Nanobody mutations against Prostate and testis expressed 1

A tryptophan lying within reach of both a binder loop and the binder framework marks this site on Prostate and testis expressed 1 from bats (Chiroptera). The sequence used may be a single domain of the protein.

Target: MDRSLLRGLPVLFCCFRVLSGSFLDREYADSVQCTMCHIKFPGQKCTKGRGICFATTEEACTVGTIVKSDGTPWLTFMGCLKNCANVNNIKWSIYFVNFQCCRSHHFCNEQI

Starting nanobody: EVQLVESGGGLVQAGGSLRLSCVASGITEPLLVMAWYRQPPGNERDWVATIFGDRTFYADSVKGRFTVSRDNAKNTLYLQMNSLEPEDTATYYCWDVMRNIWGQGTLVTVSS

This is the structural model for those sequences.
């Protein structure tokens, strides 16, 4: 007895739900929440800018790190990065720079 | 030995533009992580933008209006500020994050 639900709205809702659900299921939709930390030094909690940012469709959650020549992490940034791409071991003088990107779920950059 | 000197501040009408410069001297290694902060009259310093390697990050209040960039050949950090609002009135400071060195600041006043 659900034909009014199936008659017009269910078909439209099913189409909308499938489209919306598929779009949202990829967690690639309009935004993803990301952990934000503007400045984090080794062995410390976030020093400045702790919070949340919202990655737009052109952004992803990121963790950026600078590693010293002795292999230890020196400085970490976490946030939302436009056109984010994974890069490893980009040499800058005696330092190496890494960036990792994710959009798989909210706060995907928190554990990196 | 390392010094940062900001310039380019001044009085500008709302809707206007300014470009700030931060020239680093005494540098023996590249400027890898640099930031702009601002201190509105009577308030604490607020984060504006960071350049981390070749990646840029912005406070939500300035996204789309401000652009940070760097010229390593000149050891200079820039902040292009467009569509200025009275709330952007502040002393702007550059910060060499890795060396923990601040400039003396440059005053920006945006009149309505």
């Amino acid at each position: 007895m659900d034909r009014s639900l199936l008659r017009g709205l269910p078909v439209l809702f099913c189409c909308f739900r499938v489209l919306s659900g598929s779009f949202l299921d990829r967690e690639y939709a309009d935004s993803v929440q990301c952990t934000m930390c503007h400045i984090k030094f080794p062995g410390q909690k976030c020093t400045k800018g702790r919070g949340i940012c919202f990655a737009t469709t052109e952004e992803a959650c990121t963790v950026g790190t600078i590693v010293k020549s002795d292999g230890t992490p020196w400085l970490t940034f976490m946030g939302c990065l436009k056109n984010c791409a994974n890069v490893n071991n980009i040499k800058w003088s005696i330092y190496f720079v890494n960036f990792q990107c994710c959009r798989s779920h909210h706060f995907c950059n928190e554990q990196i | 030995e390392v010094q940062l000197v900001e310039s380019g501040g001044g009085l500008v009408q709302a809707g206007g533009s300014l470009r700030l410069s931060c020239v680093a001297s005494g540098i023996t290694e590249p400027l890898l992580v640099m930031a702009w902060y601002r201190q509105p009259p009577g308030n604490e310093r607020d984060w504006v933008a960071t350049i981390f390697g070749d990646r840029t990050f912005y406070a939500d209040s300035v996204k789309g209006r401000f652009t940070v960039s760097r010229d390593n050949a000149k050891n200079t950090l820039y902040l292009q500020m467009n569509s200025l609002e009275p709330e952007d009135t502040a002393t702007y400071y550059c910060w060499d994050v890795m060396r923990n060195i601040w400039g003396q600041g440059t005053l920006v006043t945006v009149s309505s």

All structures and binding effects here are computed, and none is measured. Numbering is sequential along each chain, not by an antibody scheme.

The tryptophan, target Trp92, adjoins a largely hydrophobic strand surface that includes Ile66, Leu75, Phe77, Leu81 and Phe99. The nanobody meets this surface mainly through its CDR loops. Each variant is built on the baseline, the best design so far, and all mutations are in the binder.

1. Flag on E29G with F57D: a large predicted affinity loss. The variant has no reliable pose. In the baseline, CDR2 Phe57 rests on target Thr62, Phe77, Cys80, Leu81 and Phe99, while CDR1 Glu29 only grazes the target. A charge on that nonpolar patch is the likelier problem, though the mutations are not separated.

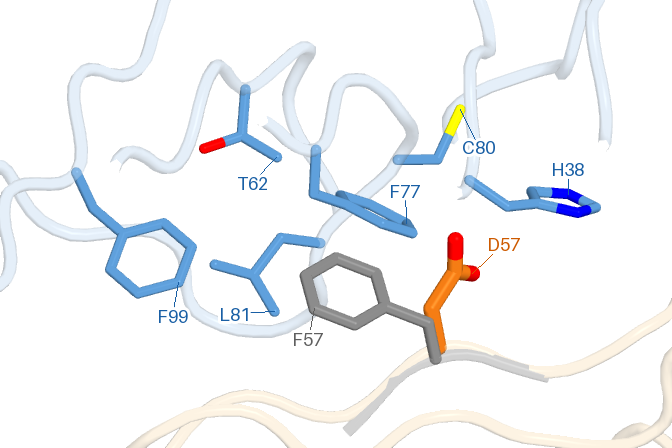
F57D laid onto the baseline pose near target Phe77, Leu81 and Phe99, with the old side chain gray, the new one orange and target residues blue. The close-ups each come from a single predicted structure, whose polar contacts are dashed; some don't hold up in repeat predictions, and the text doesn't count them.

2. Against the baseline, the R55Y and M98F variant loses heavily on predicted affinity. CDR2 Arg55 originally lies against target Leu81 and Phe99, and CDR3 Met98 against Ile66 and Tyr95. Rigid rings may fit poorly where flexible chains sat, but the model gives no dependable placement to check.

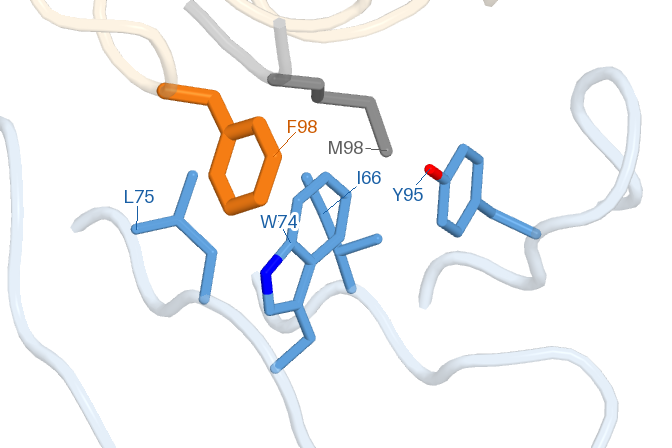
M98F beside target Ile66, Trp74, Leu75 and Tyr95.

3. Introduce F52Y with G53K and the result is a steep decline in predicted binding. CDR2 Phe52 normally covers target Gly64, Thr65, Ile66, Phe77 and Phe99, and Gly53 skims Trp92. The new pose is uncertain, and either a buried hydroxyl or a long, charged neighbor could be responsible.

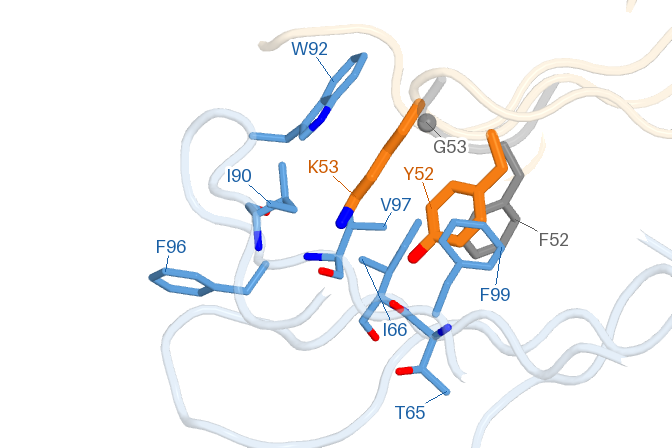
F52Y and G53K overlaid on the baseline pose near target Ile66, Trp92 and Phe99.

4. Flag on G53V with F57L: a predicted affinity loss. Valine adds a branched side chain beside target Trp92, and leucine removes the flat ring from the Phe77 and Leu81 patch. Both are hydrophobic, so shape may be at issue, but the variant cannot be placed reliably.

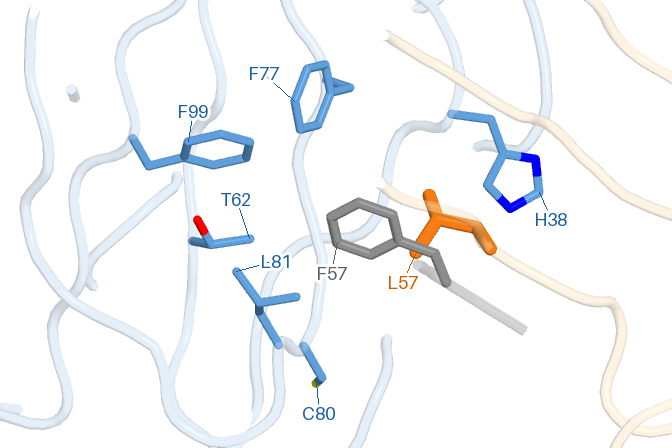
F57L beside target Thr62, Phe77, Cys80 and Leu81.

5. Against the baseline, the R55L variant loses by a wide margin on predicted affinity. No trustworthy pose remains. Leucine might seem suited to target Leu81 and Phe99, but arginine offers a long nonpolar stem with a tip that can stay in water. That reach or charge appears to matter.

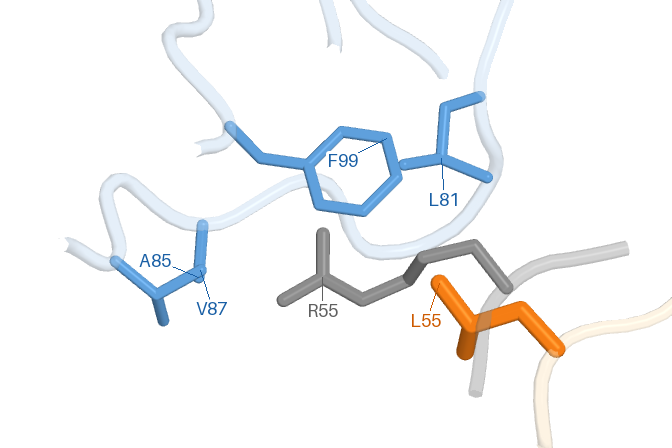
R55L near target Leu81, Val87 and Phe99.

6. Introduce F52G and predicted binding falls sharply. The ring that spans target Ile66, Phe77 and Phe99 is gone, and the complex is no longer modelled with confidence. Glycine probably leaves a cavity at the center of the interface and may also loosen CDR2.

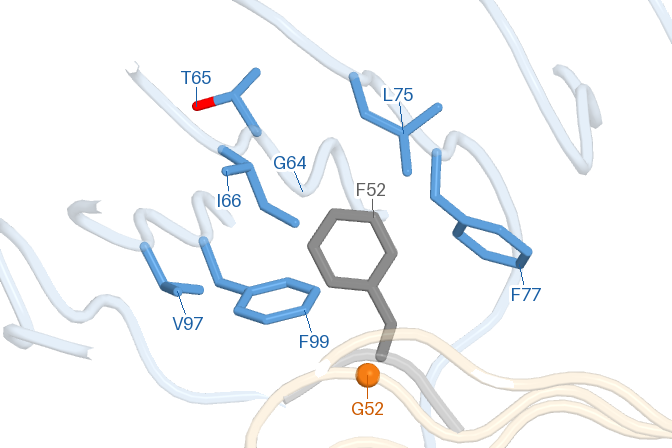
F52G superimposed on the baseline pose near target Ile66, Phe77 and Phe99.

7. Flag on F57N: a large predicted affinity loss. No clear binding mode emerges. This single mutation shows that position 57 is sensitive on its own, probably because a small polar amide cannot replace the ring's cover of target Phe77, Cys80 and Leu81.

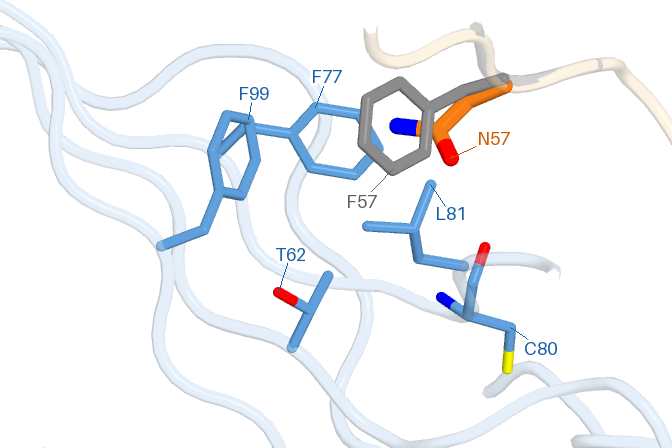
F57N laid onto the baseline pose near target Phe77, Cys80 and Leu81.

8. Against the baseline, the R55M and F57I variant loses heavily on predicted affinity. Both original side chains meet target Leu81 and Phe99, and the variant's contacts are unresolved. Methionine keeps flexibility and isoleucine keeps hydrophobicity, yet together they do not appear to replace the charged chain and the ring.

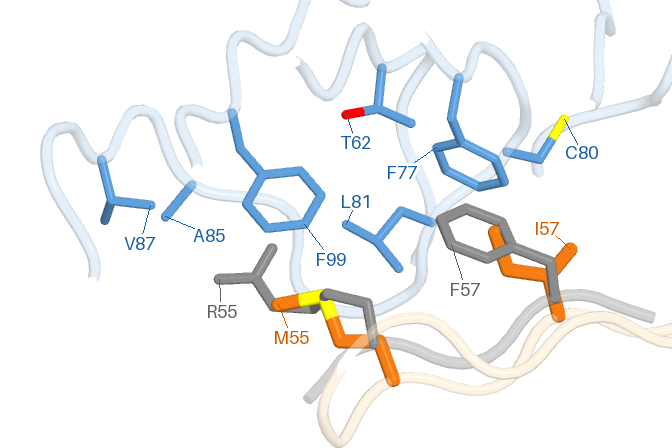
R55M and F57I near target Phe77, Leu81 and Phe99.

9. Introduce V33L with T56E and predicted binding improves greatly. CDR1 Val33 sits against target Leu75, whereas Leu33 lightly touches His38, Ile66 and Leu75. CDR2 position 56 only brushes Leu81 before and after, and binder Leu32 loses its packing on target Tyr95. These contacts do not explain the gain. Both mutations enter the baseline.

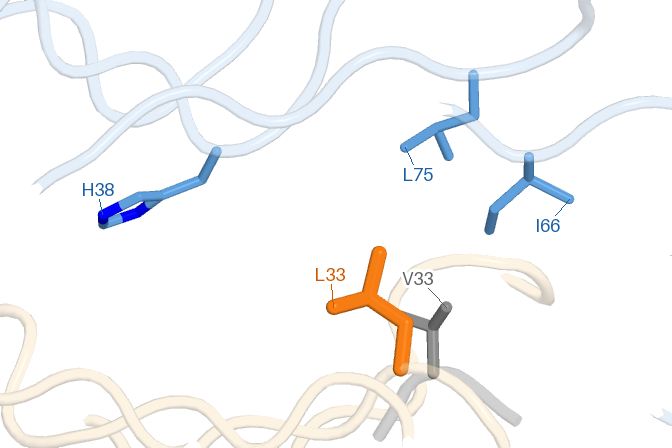
V33L among target His38, Ile66 and Leu75.

10. Flag on M98L: a predicted affinity loss. Met98 now contacts target Ile66, Trp74 and Tyr95, and leucine retains Ile66 and Trp74 but loses Tyr95. The shorter, branched chain presumably lacks the reach. A new hydrogen bond from binder Lys63 to the backbone of target Phe54 does not make up the difference.

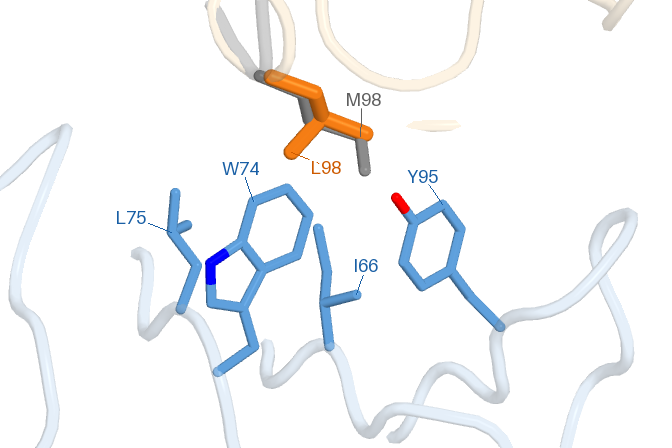
M98L beside target Ile66, Trp74 and Tyr95.

11. Against the baseline, the L32R and F57D variant loses badly on predicted affinity. CDR1 Leu32 nestles among target Ile66, Trp92 and Val97, and Phe57 covers the Phe77 patch. Each mutation puts a charge on a nonpolar surface, and the pose becomes unreliable. F57D has appeared in a losing variant before, so the cost of Arg32 itself is unknown.

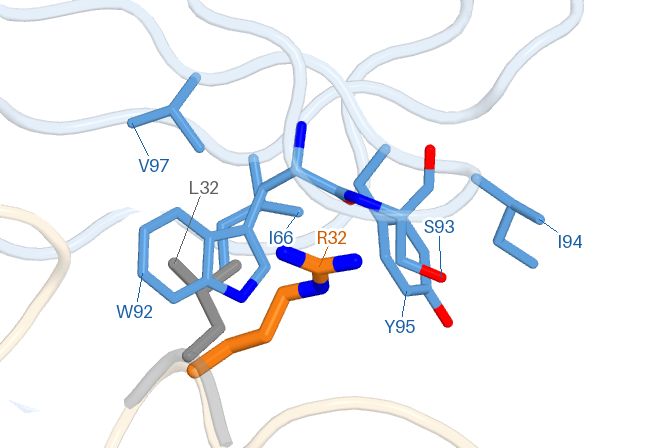
L32R overlaid on the baseline pose near target Ile66, Trp92 and Val97.

12. Introduce P30I with F57Y and the result is a large decline in predicted binding. CDR1 Pro30 lies against target Trp92 and Ser93, and replacing it may relax the loop. Tyrosine keeps the ring at 57 but brings a hydroxyl to the patch around Cys80. Without a credible pose, neither explanation can be singled out.

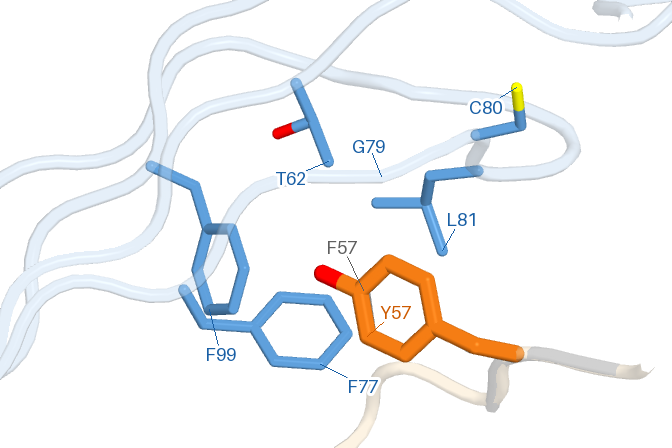
F57Y superimposed on the baseline pose near target Phe77, Cys80 and Leu81.

13. Flag on T50F with M98F: a large predicted affinity loss. CDR2 Thr50 already touches target Phe77, so a ring there may crowd the interface. Phenylalanine at 98 again replaces the flexible chain on Ile66, Trp74 and Tyr95. The geometry is uncertain, and the individual effects are unknown.

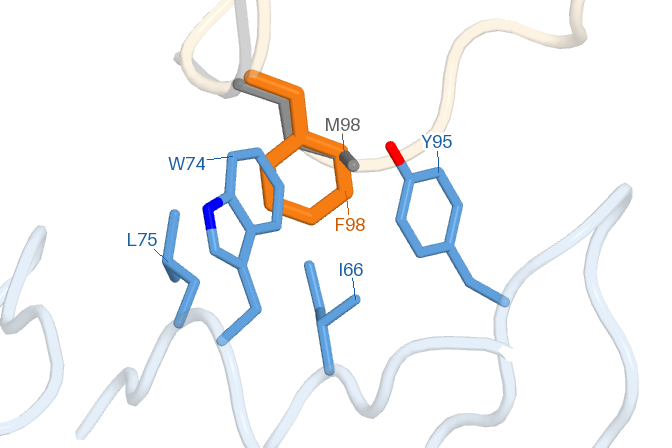
M98F laid onto the baseline pose near target Ile66, Trp74 and Tyr95.

14. Against the baseline, the G53A variant wins on predicted affinity. Glycine only skims target Trp92, while alanine's methyl group packs against it, apparently filling a small gap. The earlier lysine and valine may have been too large, although both came with other mutations. Ala53 is carried forward.

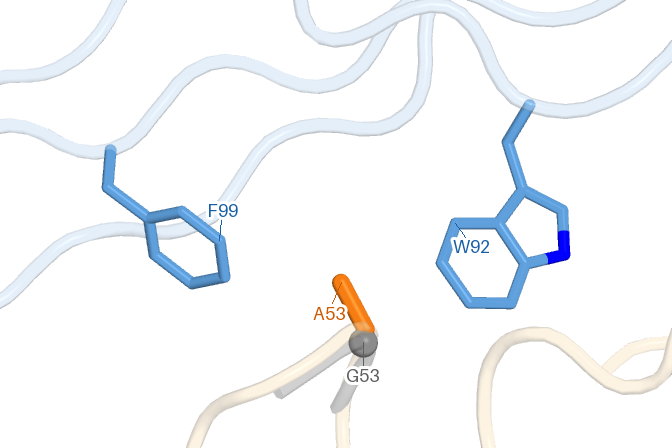
G53A beside target Trp92 and Phe99.

15. Introduce E56T and predicted binding stays about the same. Either side chain makes only glancing contact with target Leu81. Because this reverses T56E, it suggests that V33L supplied the gain in variant 9. The baseline keeps Glu56.

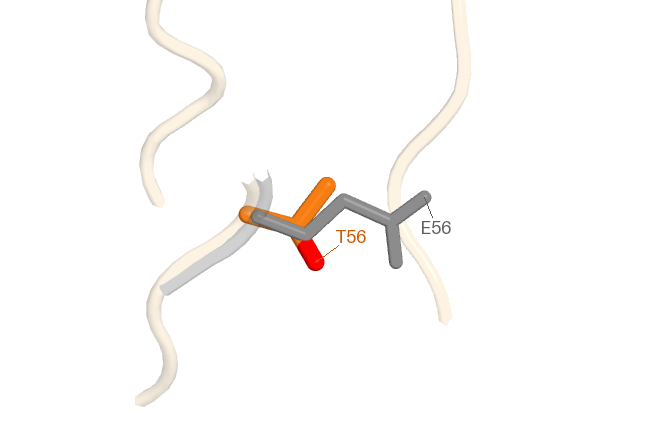
E56T, with no target residue close enough to be drawn.

16. Flag on L31G: a predicted affinity gain. This CDR1 position is marginal to target Trp92 with either residue. Elsewhere, binder Leu33 settles onto target Leu75, while binder Pro30 loses its packing on Trp92 and binder Tyr37 its hydrogen bond to target His38. Glycine may let the loop reseat, an indirect effect. Gly31 joins the baseline.

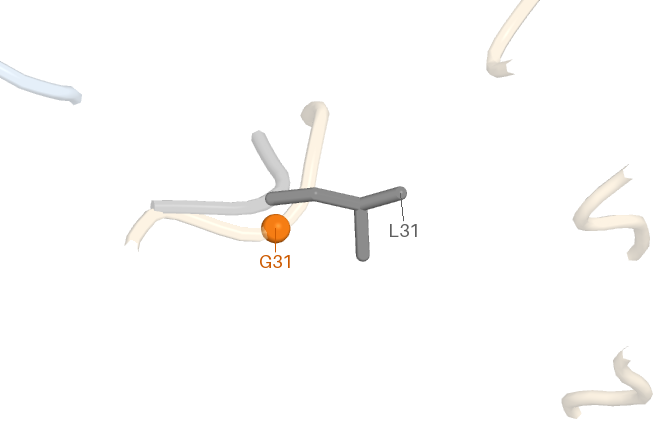
L31G, with no target residue near enough to show.

17. Against the baseline, the L33I and F52L variant loses on predicted affinity. Position 33 trades target Leu75 for Ile66. Leu52 keeps Phe77, Val97 and Phe99 but gives up Gly64 and Ile66, and binder Glu29 stops packing on target Ser93. Hydrogen bonds from binder Tyr37 and Lys63 reappear without rescuing the variant. Reduced nonpolar cover is a plausible cause, though either mutation could contribute.

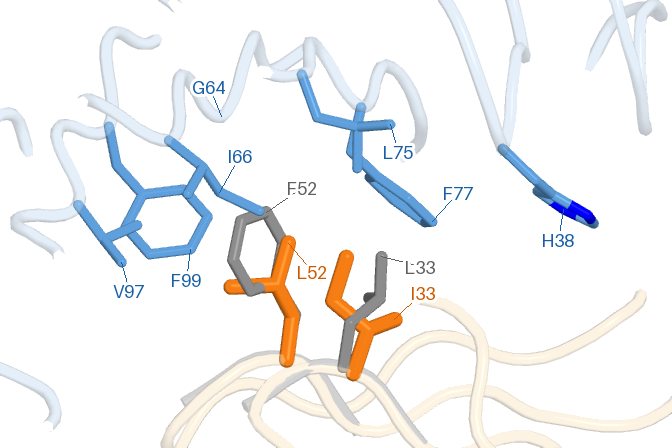
L33I and F52L among target Gly64, Ile66, Leu75 and Phe77.

18. Introduce G31R with R55W and predicted binding drops steeply. Arginine removes the freedom of glycine in CDR1, and tryptophan replaces the slender chain on target Leu81 and Phe99 with a bulky ring. No pose is dependable. The result agrees with the other losses at 55 but does not isolate that position.

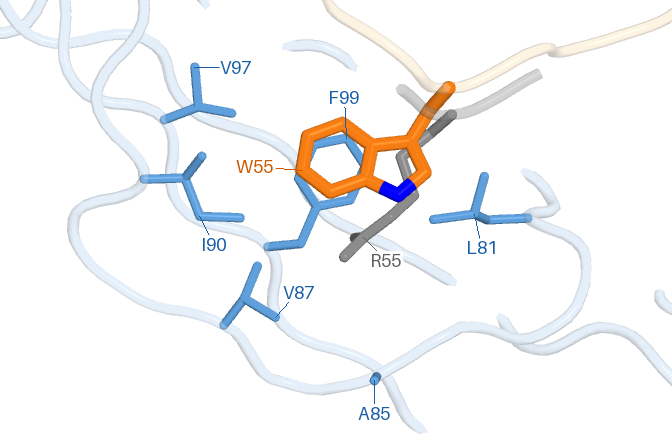
R55W near target Leu81, Val87 and Phe99.

The best design overall is variant 16, which carries L31G, V33L, G53A and T56E. Its interface is modelled with confidence, and its predicted binding is far better than that of the starting nanobody.

Final nanobody: EVQLVESGGGLVQAGGSLRLSCVASGITEPGLLMAWYRQPPGNERDWVATIFADREFYADSVKGRFTVSRDNAKNTLYLQMNSLEPEDTATYYCWDVMRNIWGQGTLVTVSS

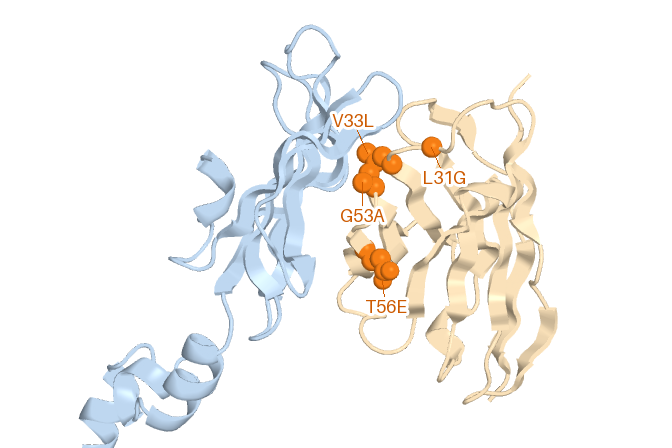
The final complex, with the target pale blue, the binder pale orange and side chains that differ from the start as orange spheres.

For this target, the predictions favor an aromatic core in CDR2, with binder Phe52 over target Ile66, Phe77 and Phe99, and binder Phe57 over target Phe77, Cys80 and Leu81. Long, flexible side chains flank it: binder Arg55 on target Leu81 and Phe99, and binder Met98 reaching target Tyr95. Target Trp92 is best served by a small methyl group at binder position 53, alongside binder Leu32. In CDR1, the predictions also favor glycine at 31 and leucine at 33, facing target Leu75, while position 56 accepts threonine or glutamate.

The changes to avoid are removing the ring at 52, placing polar groups at 57, and substituting leucine at 55 or 98. Added bulk at 50, 53, 55 or 98 and a charge at 32 are also suspect, although that evidence comes only from paired mutations.